The target was Immunity protein 50 from Bacillus, or possibly one domain of it. Its site was a set of strands and adjoining loops that mixed hydrophobic and charged side chains.

Target sequence: MQNISEHNFSELLGQSVKEINPEVNLPLIIVFEDGRLTVECAWRIRNHREVQVGKPDYELTNSDGSRFRKIARKLLLNRKVQKIHHFSPISDLTIEFDENVFLDIFHDSSFFEGWQLNIGDNFHVSLPGGSLG

Starting minibinder, 76 residues: SAAERFLFFAEQLKKNGSGPYDNLKKVYNVYDKRYKEETNPEDKEAIKKIKEALLEMMAKRKKKDKAEKKKKKKKN

Co-folded model of the target and the binder:
């Protein structure tokens, strides 16, 4: 079981999601008022009870995938960040938004980076293997 | 492909990258090691693009930090 780290990414708190990339062939990109999160690793959007959209759903190339991408956008757009949980030593994230929306991010590669977060003058990356850069 | 994923990361670094110099250096050293160990030519070239993006970010941060130091000296 991983521990919640002391990184709280406070600059992102209270920011609203301004844009989600619509393209099926790109990783999930979430643009905030003053920040940007790119997720190349495993992720899911959920509430307290169930997964609403996962990365495999989002990446389908059929009409179901198109529907899931619209749902993901509807769930995230204009939501405000209430809390970010960073886990260590493998850098998973959980972002709590208002209105019972959660984004869980799971670093899942020894070979690749997982996610990147730019906030103001700060840059963070989950490095191959999962450590925080 | 692996090369495509590395190139995407390099592109994101070039577009949006900024950070403290020491943090960028740490990330650079990770990919410098990966570059030296990589034997697949396409992957190696893509990792080189990540290194180049990080070096550019480091140079920009060093210039910014130097300019801010000059501003503080002028105010004093």
């Amino acid at each position: 079981m991983q521990n919640i780290s002391e990184h709280n990414f406070s600059e992102l708190l209270g920011q609203s999601v301004k844009e989600i990339n619509p393209e099926v062939n790109l990783p999930l990109i979430i643009v905030f008022e003053d920040g940007r999160l790119t997720v190349e690793c495993a992720w899911r959007i959920r509430n307290h009870r169930e997964v609403q959209v996962g990365k495999p759903d989002y990446e389908l190339t059929n009409s179901d995938g198109s529907r899931f991408r619209k749902i993901a956008r509807k769930l995230l757009l204009n939501r405000k960040v209430q809390k970010i949980h960073h886990f260590s030593p493998i850098s998973d994230l959980t972002i709590e938004f208002d209105e019972n929306v959660f984004l869980d991010i799971f670093h899942d590669s020894s070979f690749f980076e997982g996610w990147q977060l730019n906030i103001g003058d700060n840059f963070h990356v989950s490095l191959p293997g999962g450590s925080l850069g | 492909s692996a090369a495509e994923r590395f190139l995407f990361f390099a592109e994101q670094l070039k577009k949006n990258g900024s950070g403290p110099y020491d943090n960028l250096k740490k990330v650079y050293n990770v990919y410098d090691k990966r570059y030296k160990e990589e034997t697949n030519p396409e992957d190696k070239e893509a990792i080189k693009k990540i290194k180049e993006a990080l070096l550019e970010m480091m140079a920009k941060r060093k210039k910014k930090d130097k300019a801010e130091k000059k501003k503080k000296k002028k105010k004093n």

Binder helix 1 lay against target E40, F111, F112 and F123. The following loop met target D121, helix 2 covered target V125, L127 and P128, and helix 3 also reached D121. All structures and binding outcomes here were predicted from modeled complexes, not measured. Each candidate was made from, and compared with, the best design so far, called the template.

## Candidate 1: R5T+R34E

Per the model, R5T+R34E probably lowered affinity sharply, and no reliable pose emerged. Binder R5 had formed a salt bridge with target E40 and hydrogen bonds to the E40 and E113 backbones, while binder R34 had bonded to the backbone of target F111. Threonine lacks arginine's reach and glutamate cannot donate such bonds, so either edit could have been responsible.

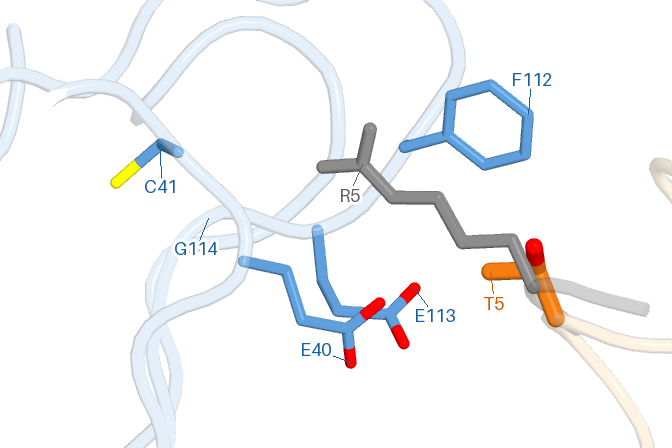
R5T near target E40, F112 and E113, with the old side chain gray, the new one orange and target residues blue. Throughout, dashed lines are the polar contacts of just the one model drawn; the description keeps to bonds found in a majority of the models.

## Candidate 2: L13F+R34S

With L13F+R34S, binding was predicted to be poorer. Binder F13 kept leucine's contact with target F123 and added Q116, but binder F9 lost both, suggesting that the larger ring displaced its neighbor. Binder S34 also gave up the hold on target F111, a second possible cost.

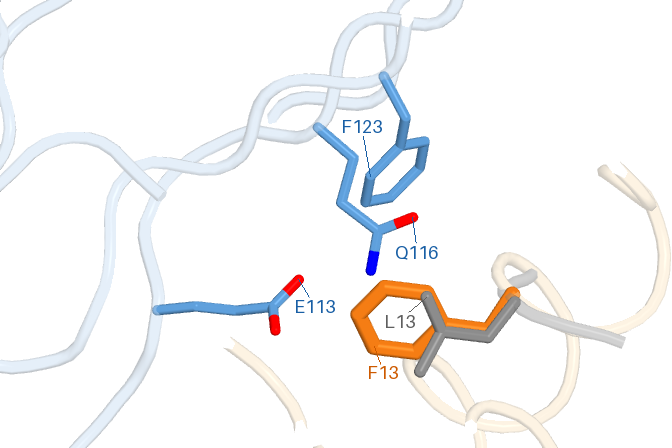
L13F beside target E113, Q116 and F123.

## Candidate 3: S18N+I50V

Swapping in S18N+I50V left predicted binding about level with the template. In the binder loop, N18 added hydrogen bonds to target G120 and D121, but binder G19 lost its backbone bond to D121 and binder R5 lost part of its grip on target E40. These changes may have canceled out. Position 50, in helix 3, had no steady target contact either way.

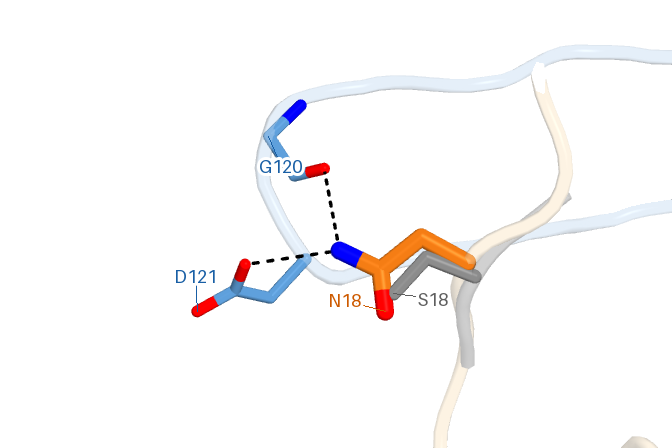
S18N with target G120 and D121.

## Candidate 4: K15E+R34K

Taken as a pair, K15E+R34K appeared to favor binding in the model. Binder K34 preserved arginine's backbone hydrogen bond and packing at target F111. In helix 1, K15 had made no steady contact, whereas E15 grazed target R36, so better charge matching may have helped, though neither edit was tested alone. Both entered the template.

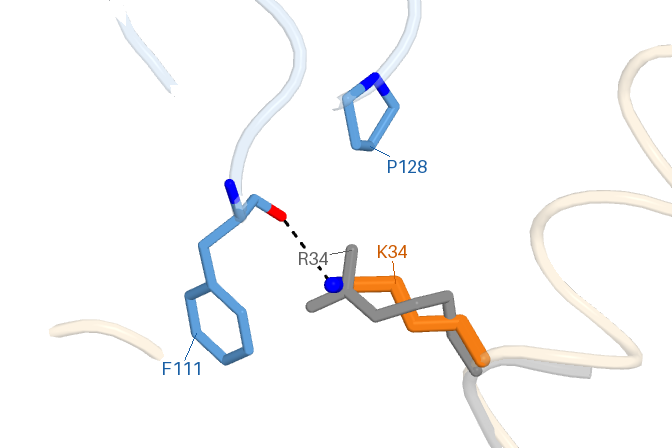
R34K next to target F111 and P128.

## Candidate 5: V27A+K34N

For V27A+K34N, the predicted call was greatly reduced binding. Binder V27 had rested against target V125, L127 and G133, but alanine reached only L127, which binder V30 no longer touched. Binder N34 lost target F111 and only brushed P128. Shortening both side chains probably loosened helix 2, despite new contacts elsewhere.

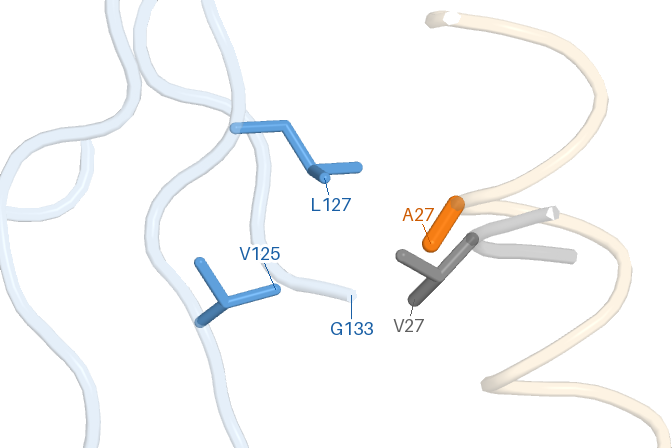
V27A among target V125, L127 and G133.

## Candidate 6: G19L+E38Y

The model indicated that G19L+E38Y probably cut affinity severely, and it could not place the binder with confidence. Binder G19 had made a backbone-to-backbone hydrogen bond with target D121, perhaps using a loop shape that glycine adopts more easily than leucine. Binder E38 had only skimmed target F111, but a cost from tyrosine could not be excluded.

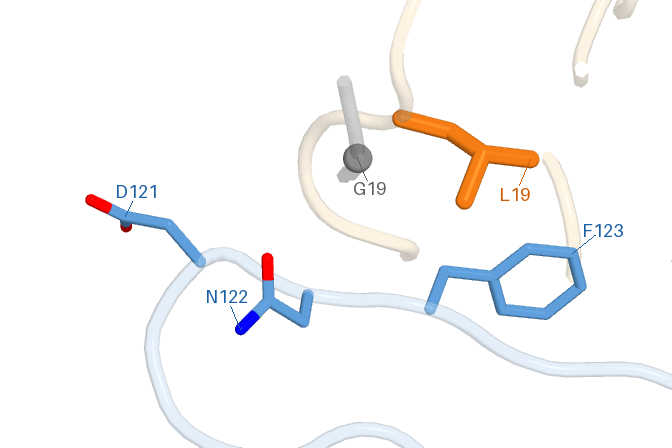
G19L near target D121, N122 and F123.

## Candidate 7: E38F+R61Q

Once E38F+R61Q was made, binding was expected to be poorer. Binder F38 turned a faint contact with target F111 into real packing, while Q61 lost arginine's marginal contact with target D121. Removing a positive charge near that aspartate may have outweighed the aromatic gain, although the contacts did not settle this.

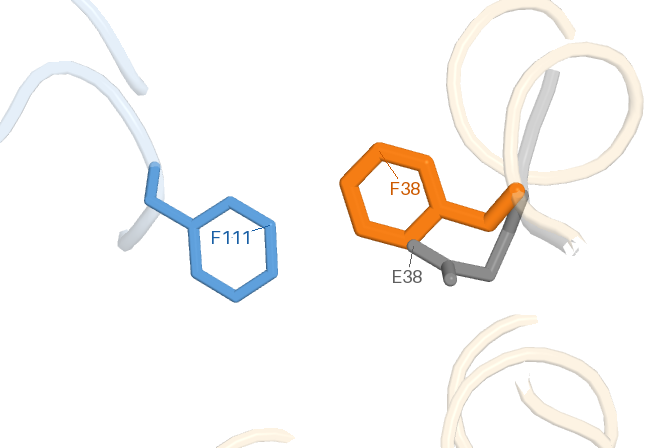
E38F beside target F111.

## Candidate 8: R5K+L13F

Introducing R5K+L13F gave a weaker predicted binder. Binder K5 kept the salt bridge to target E40 but lost the backbone bonds to E40 and E113, which arginine's branched tip could make simultaneously. As in candidate 2, binder F13 contacted target Q116 and F123 while binder F9 lost them. Either change could have hurt.

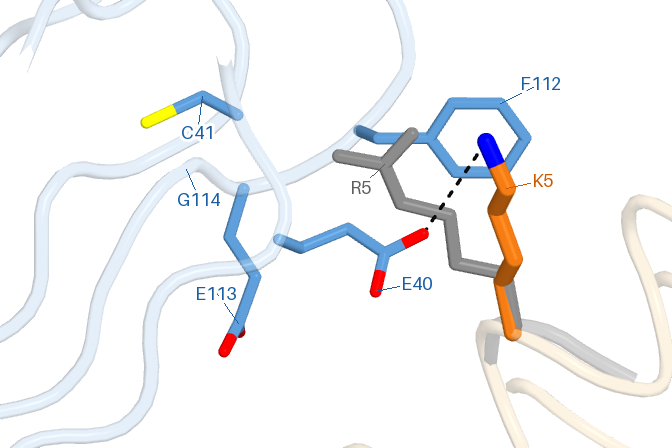
R5K with target E40, F112 and E113.

## Candidate 9: A2E+F9Y

Together, A2E+F9Y appeared to disfavor modeled binding strongly, leaving no trustworthy pose. Binder F9 had nestled among target E113, Q116, F123 and V125, where an added hydroxyl might not fit. Binder A2 had lain against target F112, a ring probably better suited to a methyl group than to a carboxylate.

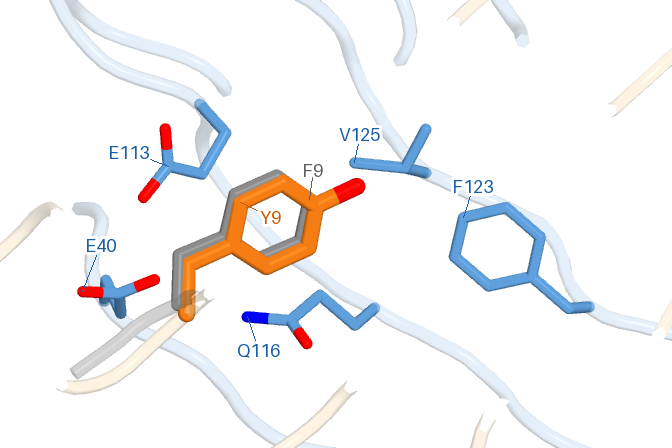
F9Y among target E113, Q116, F123 and V125.

## Candidate 10: P20K+Y21L

The prediction for P20K+Y21L was enhanced binding. Binder K20, like the proline before it, only brushed target D121 and N122, and position 21 in helix 2 had no steady target contact before or after. The contacts did not explain the gain, though a positive charge near D121 or a more flexible loop might have contributed. Both edits were carried forward.

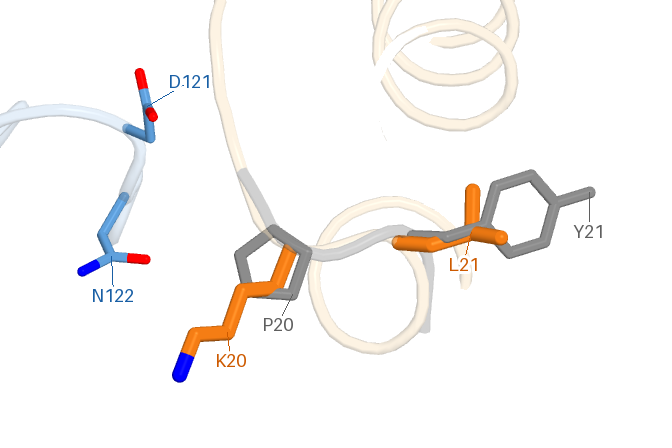
P20K+Y21L with target D121 and N122.

## Candidate 11: F9M+L24R

According to the model, F9M+L24R probably lowered affinity by a wide margin, and the pose was uncertain. Methionine replaced the rigid ring of binder F9 with a flexible chain that may have filled its space less well. Binder L24 had lightly touched target F123, so arginine may also have brought charge into a hydrophobic area.

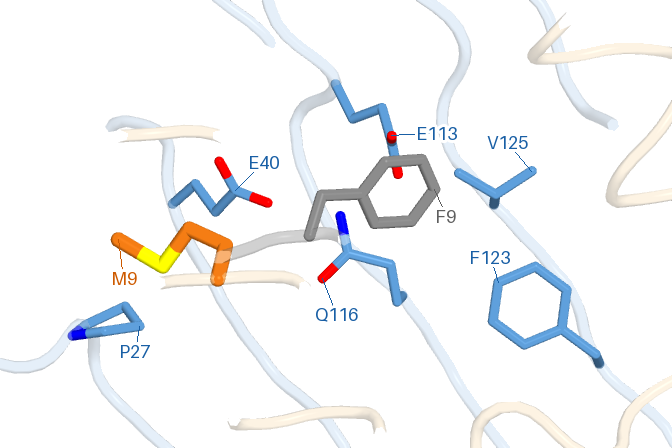
F9M near target E113, Q116, F123 and V125.

## Candidate 12: R5F+K64D

With R5F+K64D in place, computed binding was far poorer. Binder F5 still leaned on target F112 but lost the E40 salt bridge and the backbone hydrogen bonds. In helix 3, D64 lost lysine's salt bridge to target D121. Binder R61 took up a bridge to that aspartate, apparently without making up for the losses.

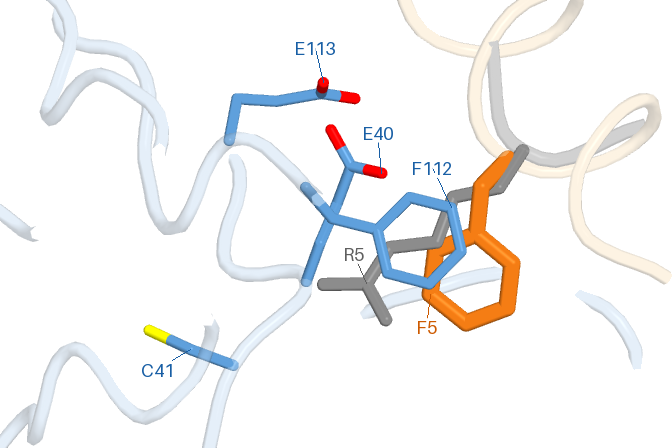
R5F beside target E40, F112 and E113.

## Candidate 13: F9P+L24V

Swapping in F9P+L24V produced a much weaker predicted binder with no dependable pose. Proline removed the ring that had met target F123 and V125 and, lacking a backbone NH, may have distorted helix 1. Binder L24 had been at the fringe of target F123, and valine's share of the damage was unknown.

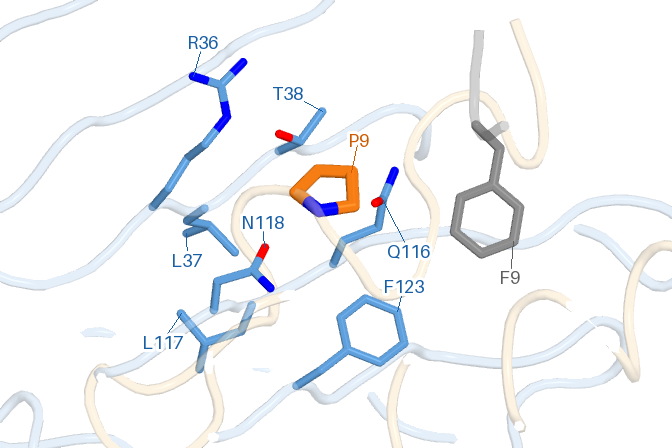
F9P laid onto the template's pose, near target T38, Q116 and F123.

## Candidate 14: N23T+D43T

As a pair, N23T+D43T appeared to favor predicted binding. In helix 2, T23 kept asparagine's faint contacts with target F123 and G133 but not H124. In helix 3, T43 dropped aspartate's slight contact with target F111. No new contact accounted for the improvement. Both edits joined the template.

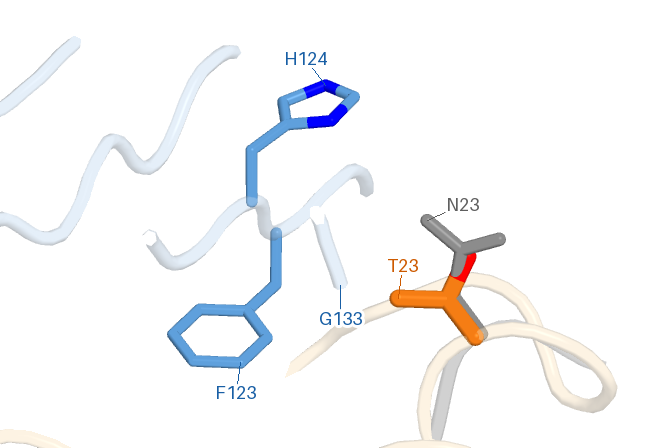
N23T with target F123, H124 and G133.

## Candidate 15: F8P+E38N

For F8P+E38N, the computed call was reduced binding. Binder F8 had spanned target P27, T38 and E40, whereas proline reached only P27. Binder R5 and F9 also lost contacts, and binder E15 lost a salt bridge it had by then formed with target R36, suggesting a disturbance along helix 1. Binder N38 grazed target F111 much as glutamate had.

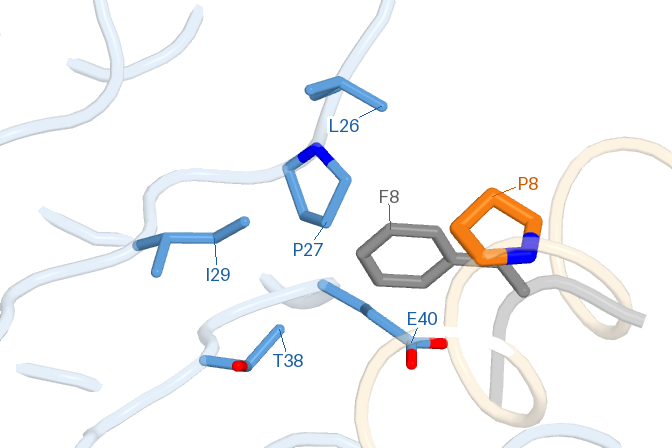
F8P near target P27, T38 and E40.

## Candidate 16: R5E+G19S

Per the model, R5E+G19S probably lowered affinity steeply, and no convincing pose was found. Binder E5 put a negative charge where arginine had paired with target E40, making repulsion plausible. Serine may also have strained the binder loop where G19 had bonded to target D121.

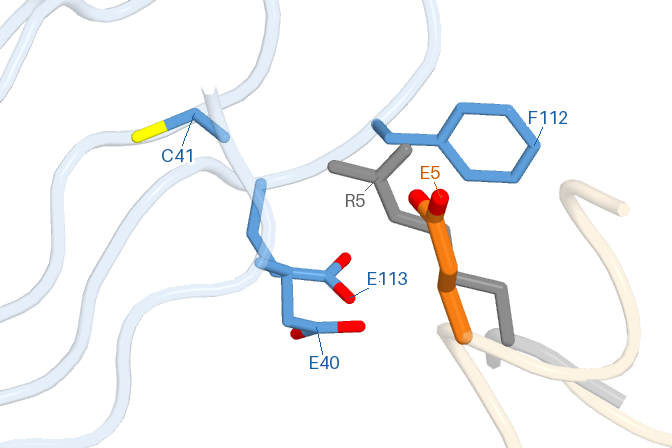
R5E laid onto the template's pose, beside target E40, F112 and E113.

## Candidate 17: F8W+K64N

With F8W+K64N, binding was predicted to be poorer. Binder W8 kept phenylalanine's contacts and added target I29, but binder N64 lost the salt bridge to target D121. The lost charge pair was the more visible cost, although tryptophan's bulk was not tested separately.

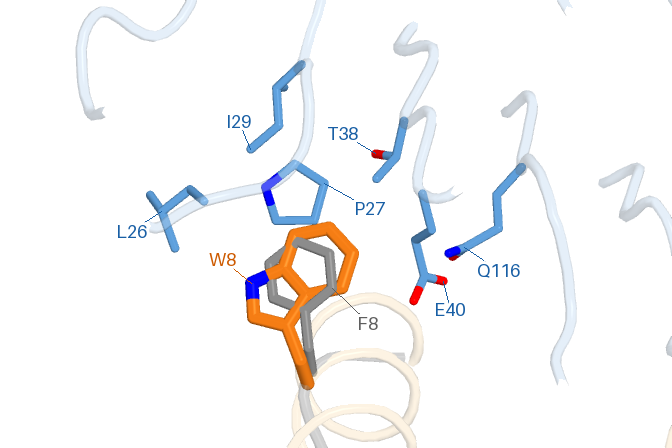
F8W among target P27, I29, T38 and E40.

## The resulting design and the target's preferences

Candidate 14 was the overall best, carrying K15E+P20K+Y21L+N23T+R34K+D43T. It was predicted to bind far better than the starting design, and its interface was modeled with confidence.

Final sequence: SAAERFLFFAEQLKENGSGKLDTLKKVYNVYDKKYKEETNPETKEAIKKIKEALLEMMAKRKKKDKAEKKKKKKKN

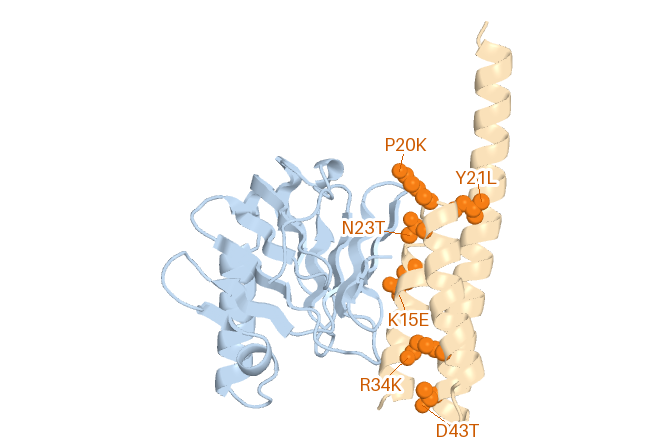
The final complex, with the target pale blue, the binder pale orange and side chains that differ from the start as orange spheres.

Because edits came in pairs, preferences at single positions remained inferences. In binder helix 1, the predictions favored arginine at 5 for target E40 and the nearby backbone, phenylalanine at 8 and 9 for packing across the strands, leucine at 13 to leave F9 room, and glutamate at 15 opposite target R36. Binder A2 and F6 covered target F112.

Beyond that helix, they favored glycine at binder position 19, valine at 27 for target V125 and L127, and a long hydrogen-bond donor, lysine or arginine, at 34 for the backbone of target F111. Positive side chains at binder 20, 61 and 64 appeared to suit the area around target D121. The predictions argued against proline in helix 1, against shortening or reversing the charge of anchoring residues, and against adding aromatic contact at the expense of existing salt bridges and hydrogen bonds.